The target is a bacterial protein-tyrosine-phosphatase.

Target sequence: MKRILVLCTGNSCRSVMAEALINQLKGAEFQAVSAGSQPAGYVHPKSIETLKRHGIDPGHPVSKSWDEFAGQPFDYVITVCDQAANEVCPIFYGEYKKLHWSTPDPAKAEGTEAEIEAAFDEAFQLLKTRIEEELV

Starting minibinder sequence: QQEYDFEKMMDEEMLEYMEEYYENYLKNKEKRQRRKEKYEEEGDYENDDYEDLVFFEAMMEYYEEKYLLQ

Every structure and outcome here comes from computational prediction rather than laboratory measurement.

## Arg35→Leu

The first variant put leucine in place of Arg35, a residue in the binder's first helix that hydrogen-bonded to the target's Gln38. Predicted affinity was far lower, so the starting sequence remained the working design. The variant could not be placed reliably on the target. Leucine's side chain cannot form hydrogen bonds, which may account for part of the loss.

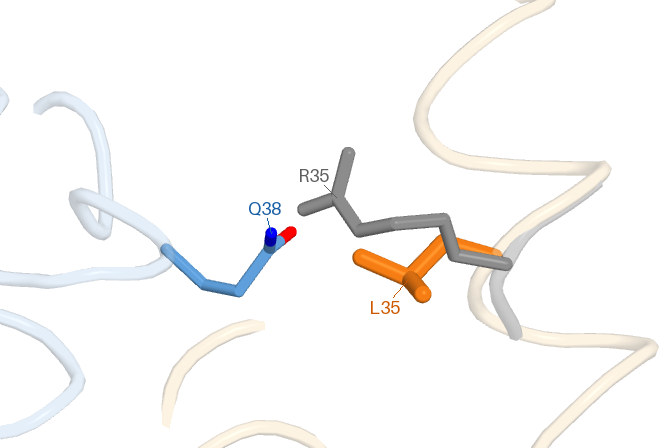
Arg35→Leu overlaid on the earlier pose, with the old side chain gray, the new one orange and target Gln38 blue. Each close-up shows one of several predicted models, with close polar atoms joined by dashes; some don't hold up in repeat predictions, and the text doesn't count them.

## Asp49→His

In the binder's second helix, Asp49 rested against target Gln38. With histidine there, the variant ranked better and became the working design. His49 kept the same partner, so the contacts leave the gain unexplained, though a ring may fit against glutamine better than a short, charged side chain does.

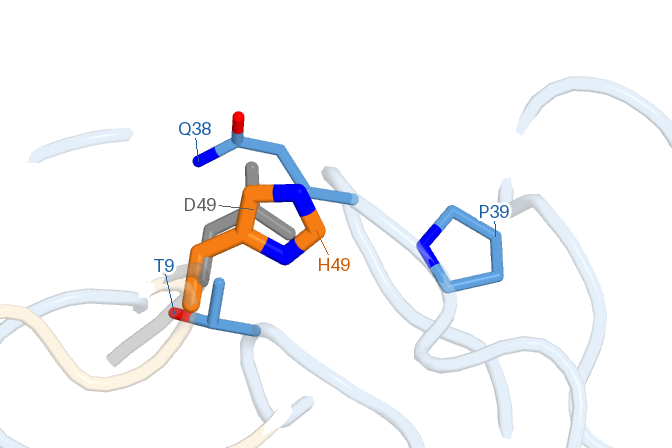
Asp49→His beside target Thr9, Gln38 and Pro39.

## Tyr21→Lys

Lysine replaced the first helix's Tyr21, which lay against target Tyr42 and hydrogen-bonded to the backbone of target Val43. Predicted affinity decreased sharply, and the mutation was dropped. No dependable binding arrangement emerged. A flexible, charged chain is probably a poor substitute for a ring that both packs and holds a hydroxyl in place.

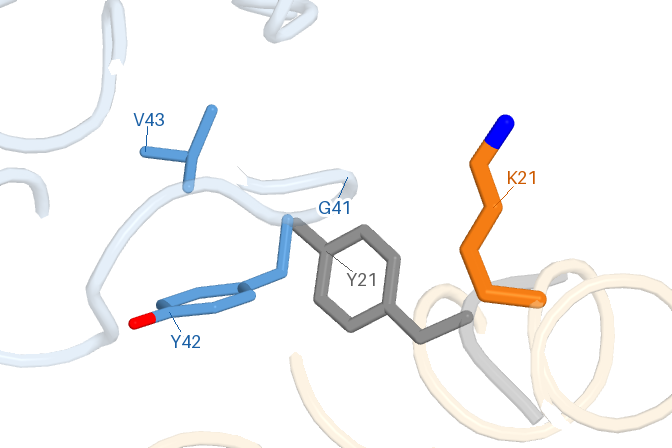
Tyr21→Lys overlaid on the earlier pose, with target Gly41, Tyr42 and Val43.

## Glu46→Leu

Glu46, a binder loop residue whose backbone hydrogen-bonded to target Lys108, became leucine. The variant ranked far worse and was set aside. Leu46 had no stable partner, and the binder also lost links from Lys8 to target Glu117, Asn24 to target Gly41, and Asn47 to target Gln83. Because leucine has the same backbone atoms, the new side chain may have acted by shifting the loop.

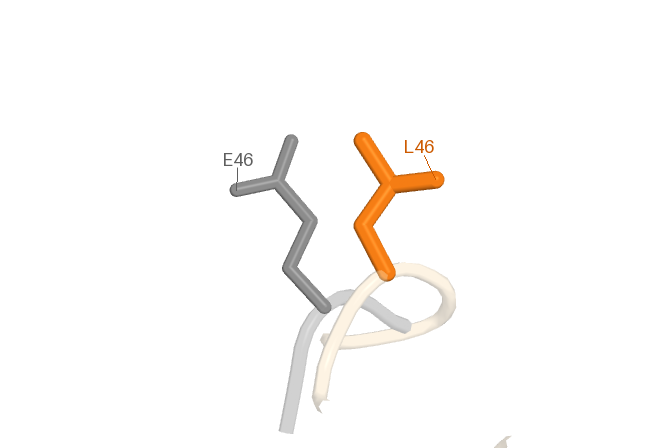
Glu46→Leu with the old binder overlaid on the new pose and no target residue close enough to draw.

## Asp5→Phe

Phenylalanine was tried at Asp5 in the binder's N-terminal loop, which touched target Glu113 and made a backbone hydrogen bond to it despite their shared negative charge. Predicted affinity was much lower, so aspartate stayed. Phe5 found no lasting contact. Binder Tyr17 gained contacts, but Lys8, Met9 and Asn47 lost some, suggesting that loosening the loop outweighed any relief from repulsion.

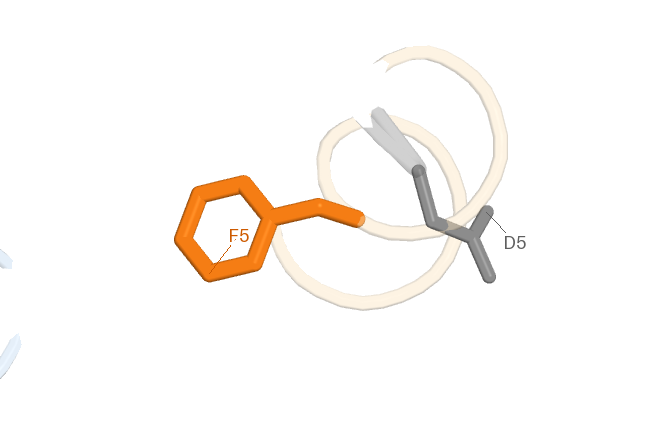
Asp5→Phe with the old binder overlaid on the new pose and no target residue within drawing range.

## Tyr21→His

Histidine offered a smaller ring in place of binder Tyr21, the partner of target Tyr42 and Val43. This variant ranked far worse than the working design and was discarded. Its position on the target was uncertain, but histidine may be too short to reproduce tyrosine's backbone hydrogen bond.

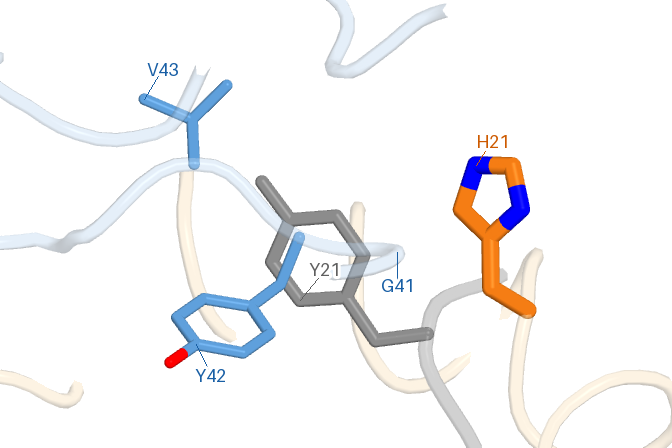
Tyr21→His overlaid on the earlier pose, near target Gly41, Tyr42 and Val43.

## Glu13→Arg

This mutation reversed the charge of the first helix's Glu13, which formed a salt bridge with target Lys52. A large decrease in predicted affinity followed, and glutamate was retained. Arg13 instead paired with target Asp57, touched Pro58 and hydrogen-bonded to the Gly59 backbone. Binder Asp11 took over the original salt bridge, while Asn47 lost its bond to target Gln83. The new interactions apparently did not make up for the old arrangement.

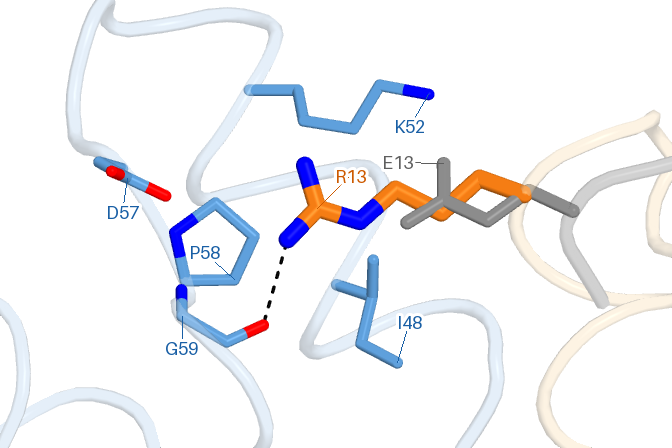
Glu13→Arg among target Ile48, Lys52, Asp57, Pro58 and Gly59.

## Tyr17→His

In the working design, the first helix's Tyr17 leaned on target Ile48 and hydrogen-bonded to target His60. Changing it to histidine made predicted affinity far lower, so tyrosine remained. His17 held no consistent contact, and binder Asn24 lost its bond to the target's Gly41 backbone. The smaller, more polar ring probably could not span both of tyrosine's partners.

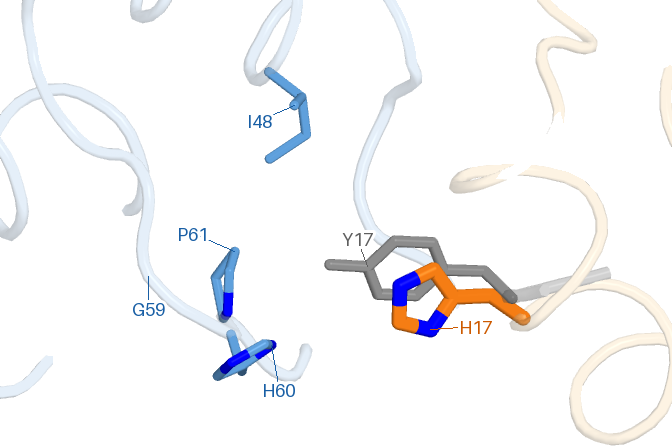
Tyr17→His with target Ile48, Gly59, His60 and Pro61.

## Phe55→Tyr

Tyrosine added a hydroxyl to the second helix's Phe55, which nestled against target Tyr42, His44 and Pro45. The variant ranked worse and was not kept. Tyr55 held the first two contacts but lost Pro45, while binder Lys8 and Met9 let go of target Glu117 and Lys46, respectively. Accommodating the polar hydroxyl may have displaced the ring.

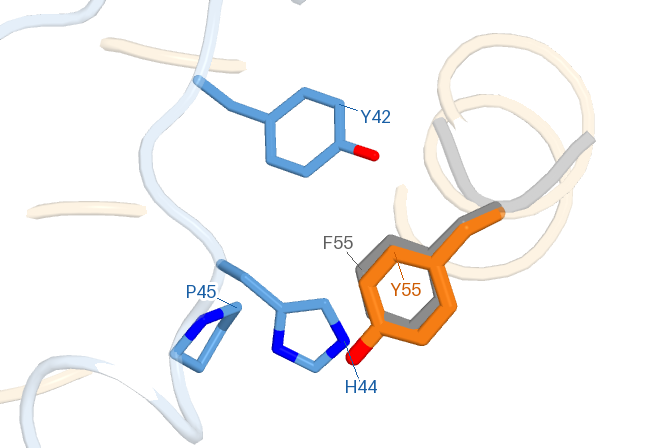
Phe55→Tyr alongside target Tyr42, His44 and Pro45.

## Tyr4→Asn

Tyr4, in the binder's N-terminal loop, only grazed target Glu113 before it was changed to asparagine. Predicted affinity decreased greatly, leaving the working design unchanged. Asn4 made no persistent contact, and losses elsewhere included binder Asp52's backbone hydrogen bond to target Tyr42. Tyrosine's faint contact hardly explains so large an effect; perhaps the ring helped position the loop.

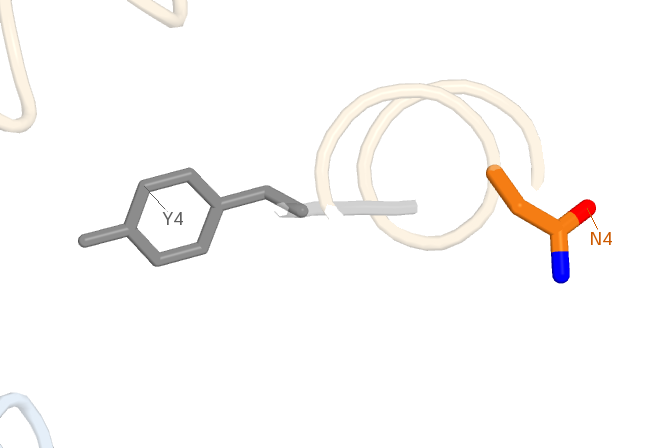
Tyr4→Asn with the old binder overlaid on the new pose and no target residue near enough to show.

## Tyr21→Asn

Asparagine put a small amide where binder Tyr21 met target Tyr42 and the Val43 backbone. The result ranked far worse, and tyrosine stayed. As with lysine and histidine, the prediction gave no trustworthy placement. All three can form hydrogen bonds, so the position seems to depend on tyrosine's size and reach as well.

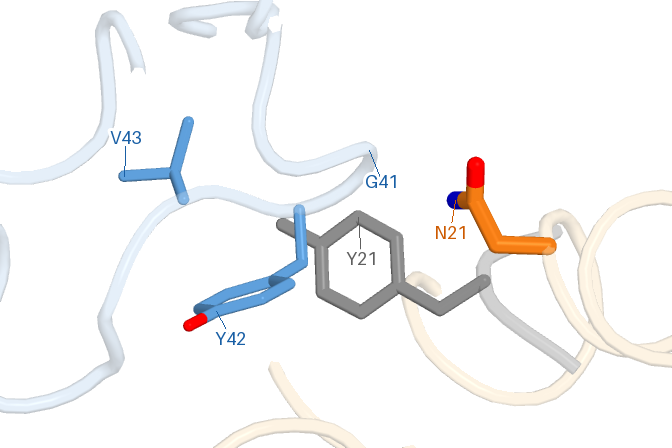
Tyr21→Asn overlaid on the earlier pose, beside target Gly41, Tyr42 and Val43.

## Phe55→Met

Flexible, nonpolar methionine replaced binder Phe55 against target Tyr42, His44 and Pro45. Predicted affinity was much lower, and the mutation was dropped. Met55 reached only Tyr42, and binder Lys8, Asn47 and Asp52 lost polar links to the target. Together with tyrosine's milder penalty, this suggests that the patch prefers a broad, nonpolar ring.

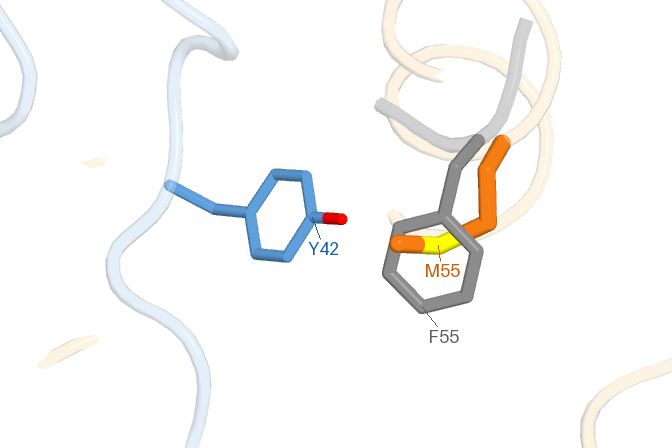
Phe55→Met by target Tyr42, with the old binder overlaid on the new pose.

## Glu51→His

The second helix's Glu51, which lay against target Lys108, was changed to histidine. Predicted affinity increased, and His51 joined His49 in the working design. The new residue touched the same lysine, so the contacts offer no clear reason. Glutamate had made no salt bridge there, and removing its charge may have eased repulsion from binder Asp48 and Asp52.

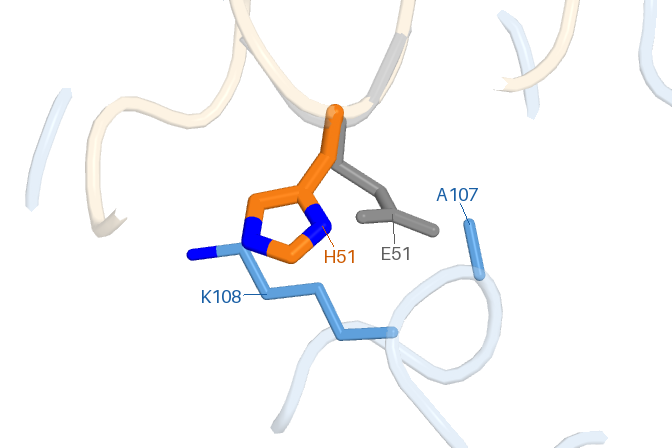
Glu51→His next to target Ala107 and Lys108.

## Met9→Glu

Glutamate replaced Met9, a binder loop residue resting on target Pro45 and Lys46. The variant ranked far worse than the updated working design and was discarded. Glu9 kept both contacts and added a salt bridge to Lys46, but it sat near the target's acidic Glu49 and Glu113, and binder Met14 lost touch with target Ile48. Repulsion and lost packing plausibly outweighed the new bridge.

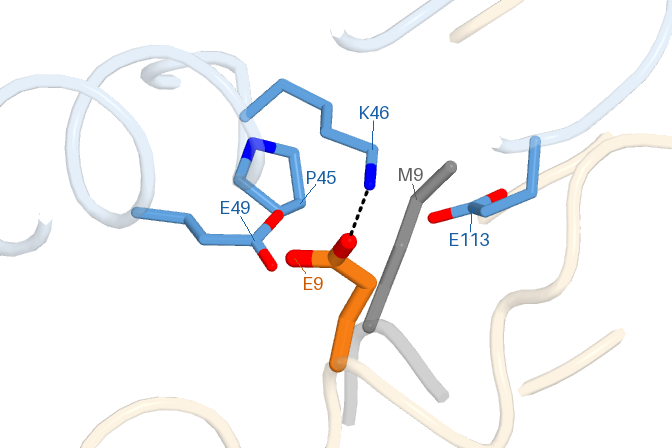
Met9→Glu amid target Pro45, Lys46, Glu49 and Glu113.

## Met9→Leu

Leucine was the next substitute for binder Met9 at target Pro45 and Lys46. Predicted affinity was lower, though by less than with glutamate, and methionine was kept. Leu9 touched the same residues, leaving no evident cause. Methionine's longer, unbranched chain may simply fit this surface better.

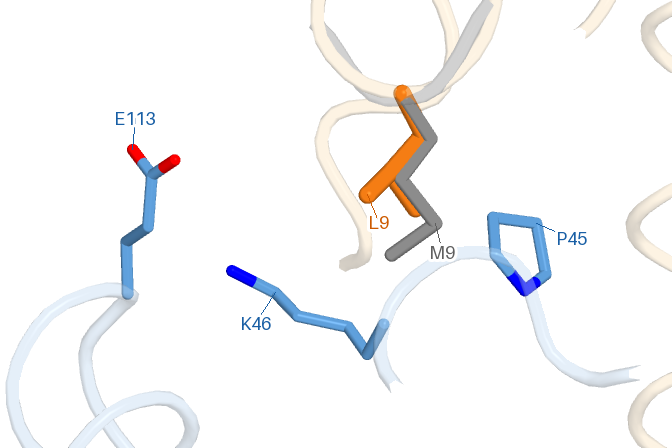
Met9→Leu near target Pro45, Lys46 and Glu113.

## Asp5→Glu

Glutamate lengthened binder Asp5, which still touched target Glu113 and made a backbone hydrogen bond to it. Predicted affinity decreased steeply, so aspartate remained. Glu5 lay against target Ile116 instead, binder Tyr4 lost that contact, and binder Gln2 released target Glu110 and Gly111, although binder Gln1 and Lys8 gained contacts. As with phenylalanine, the loop's arrangement seemed to depend on the short aspartate.

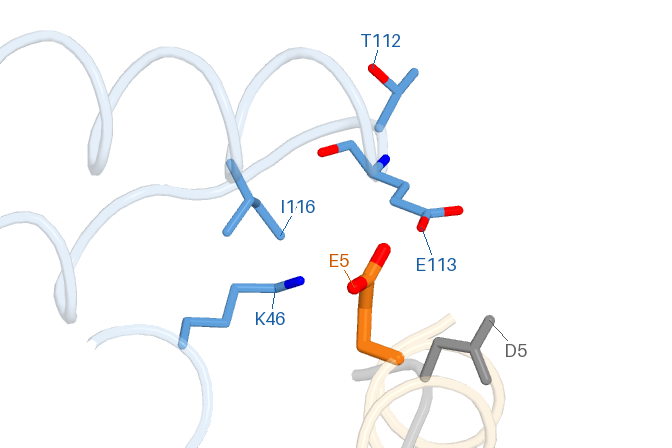
Asp5→Glu with target Lys46, Thr112, Glu113 and Ile116.

## The final design and what the target favors

The best design carried Asp49→His and Glu51→His. It ranked far better than the start, and its interface was predicted with confidence.

Final sequence: QQEYDFEKMMDEEMLEYMEEYYENYLKNKEKRQRRKEKYEEEGDYENDHYHDLVFFEAMMEYYEEKYLLQ

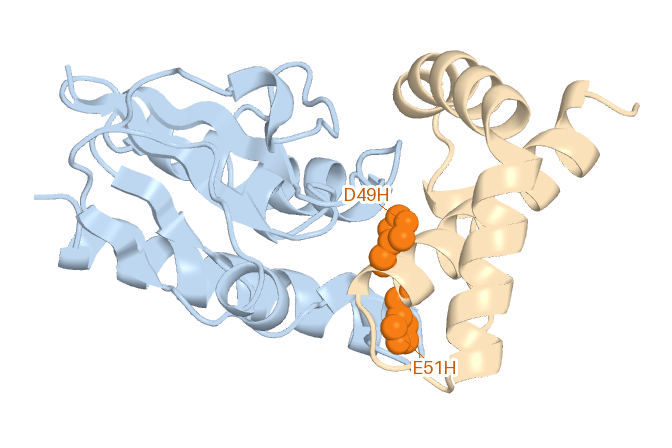
The final complex, with the target pale blue, the binder pale orange and the changed side chains, His49 and His51, as orange spheres.

The predictions favor an aromatic and nonpolar core over the target's Tyr42, His44, Pro45 and Ile48. On the binder, that means tyrosines at 17 and 21 to combine packing with hydrogen bonds, phenylalanine at 55 and methionine at 9. Binder Met14, Phe56 and Met59 also contacted this surface but were never varied, nor was Asp48, which formed salt bridges with target Arg14 and Lys108.

Around that core, the predictions favor histidine over the original acids at binder positions 49 and 51, and Glu13 opposite target Lys52. They also favor keeping the binder's loop residues Tyr4, Asp5 and Glu46, along with Arg35, although binder Tyr39 supplied the hydrogen bond to target Gln38 in the final model. They argue against shrinking the core rings, adding polarity at 9 or 55, and assuming that a loop side chain is free to change because its hydrogen bond comes from the backbone.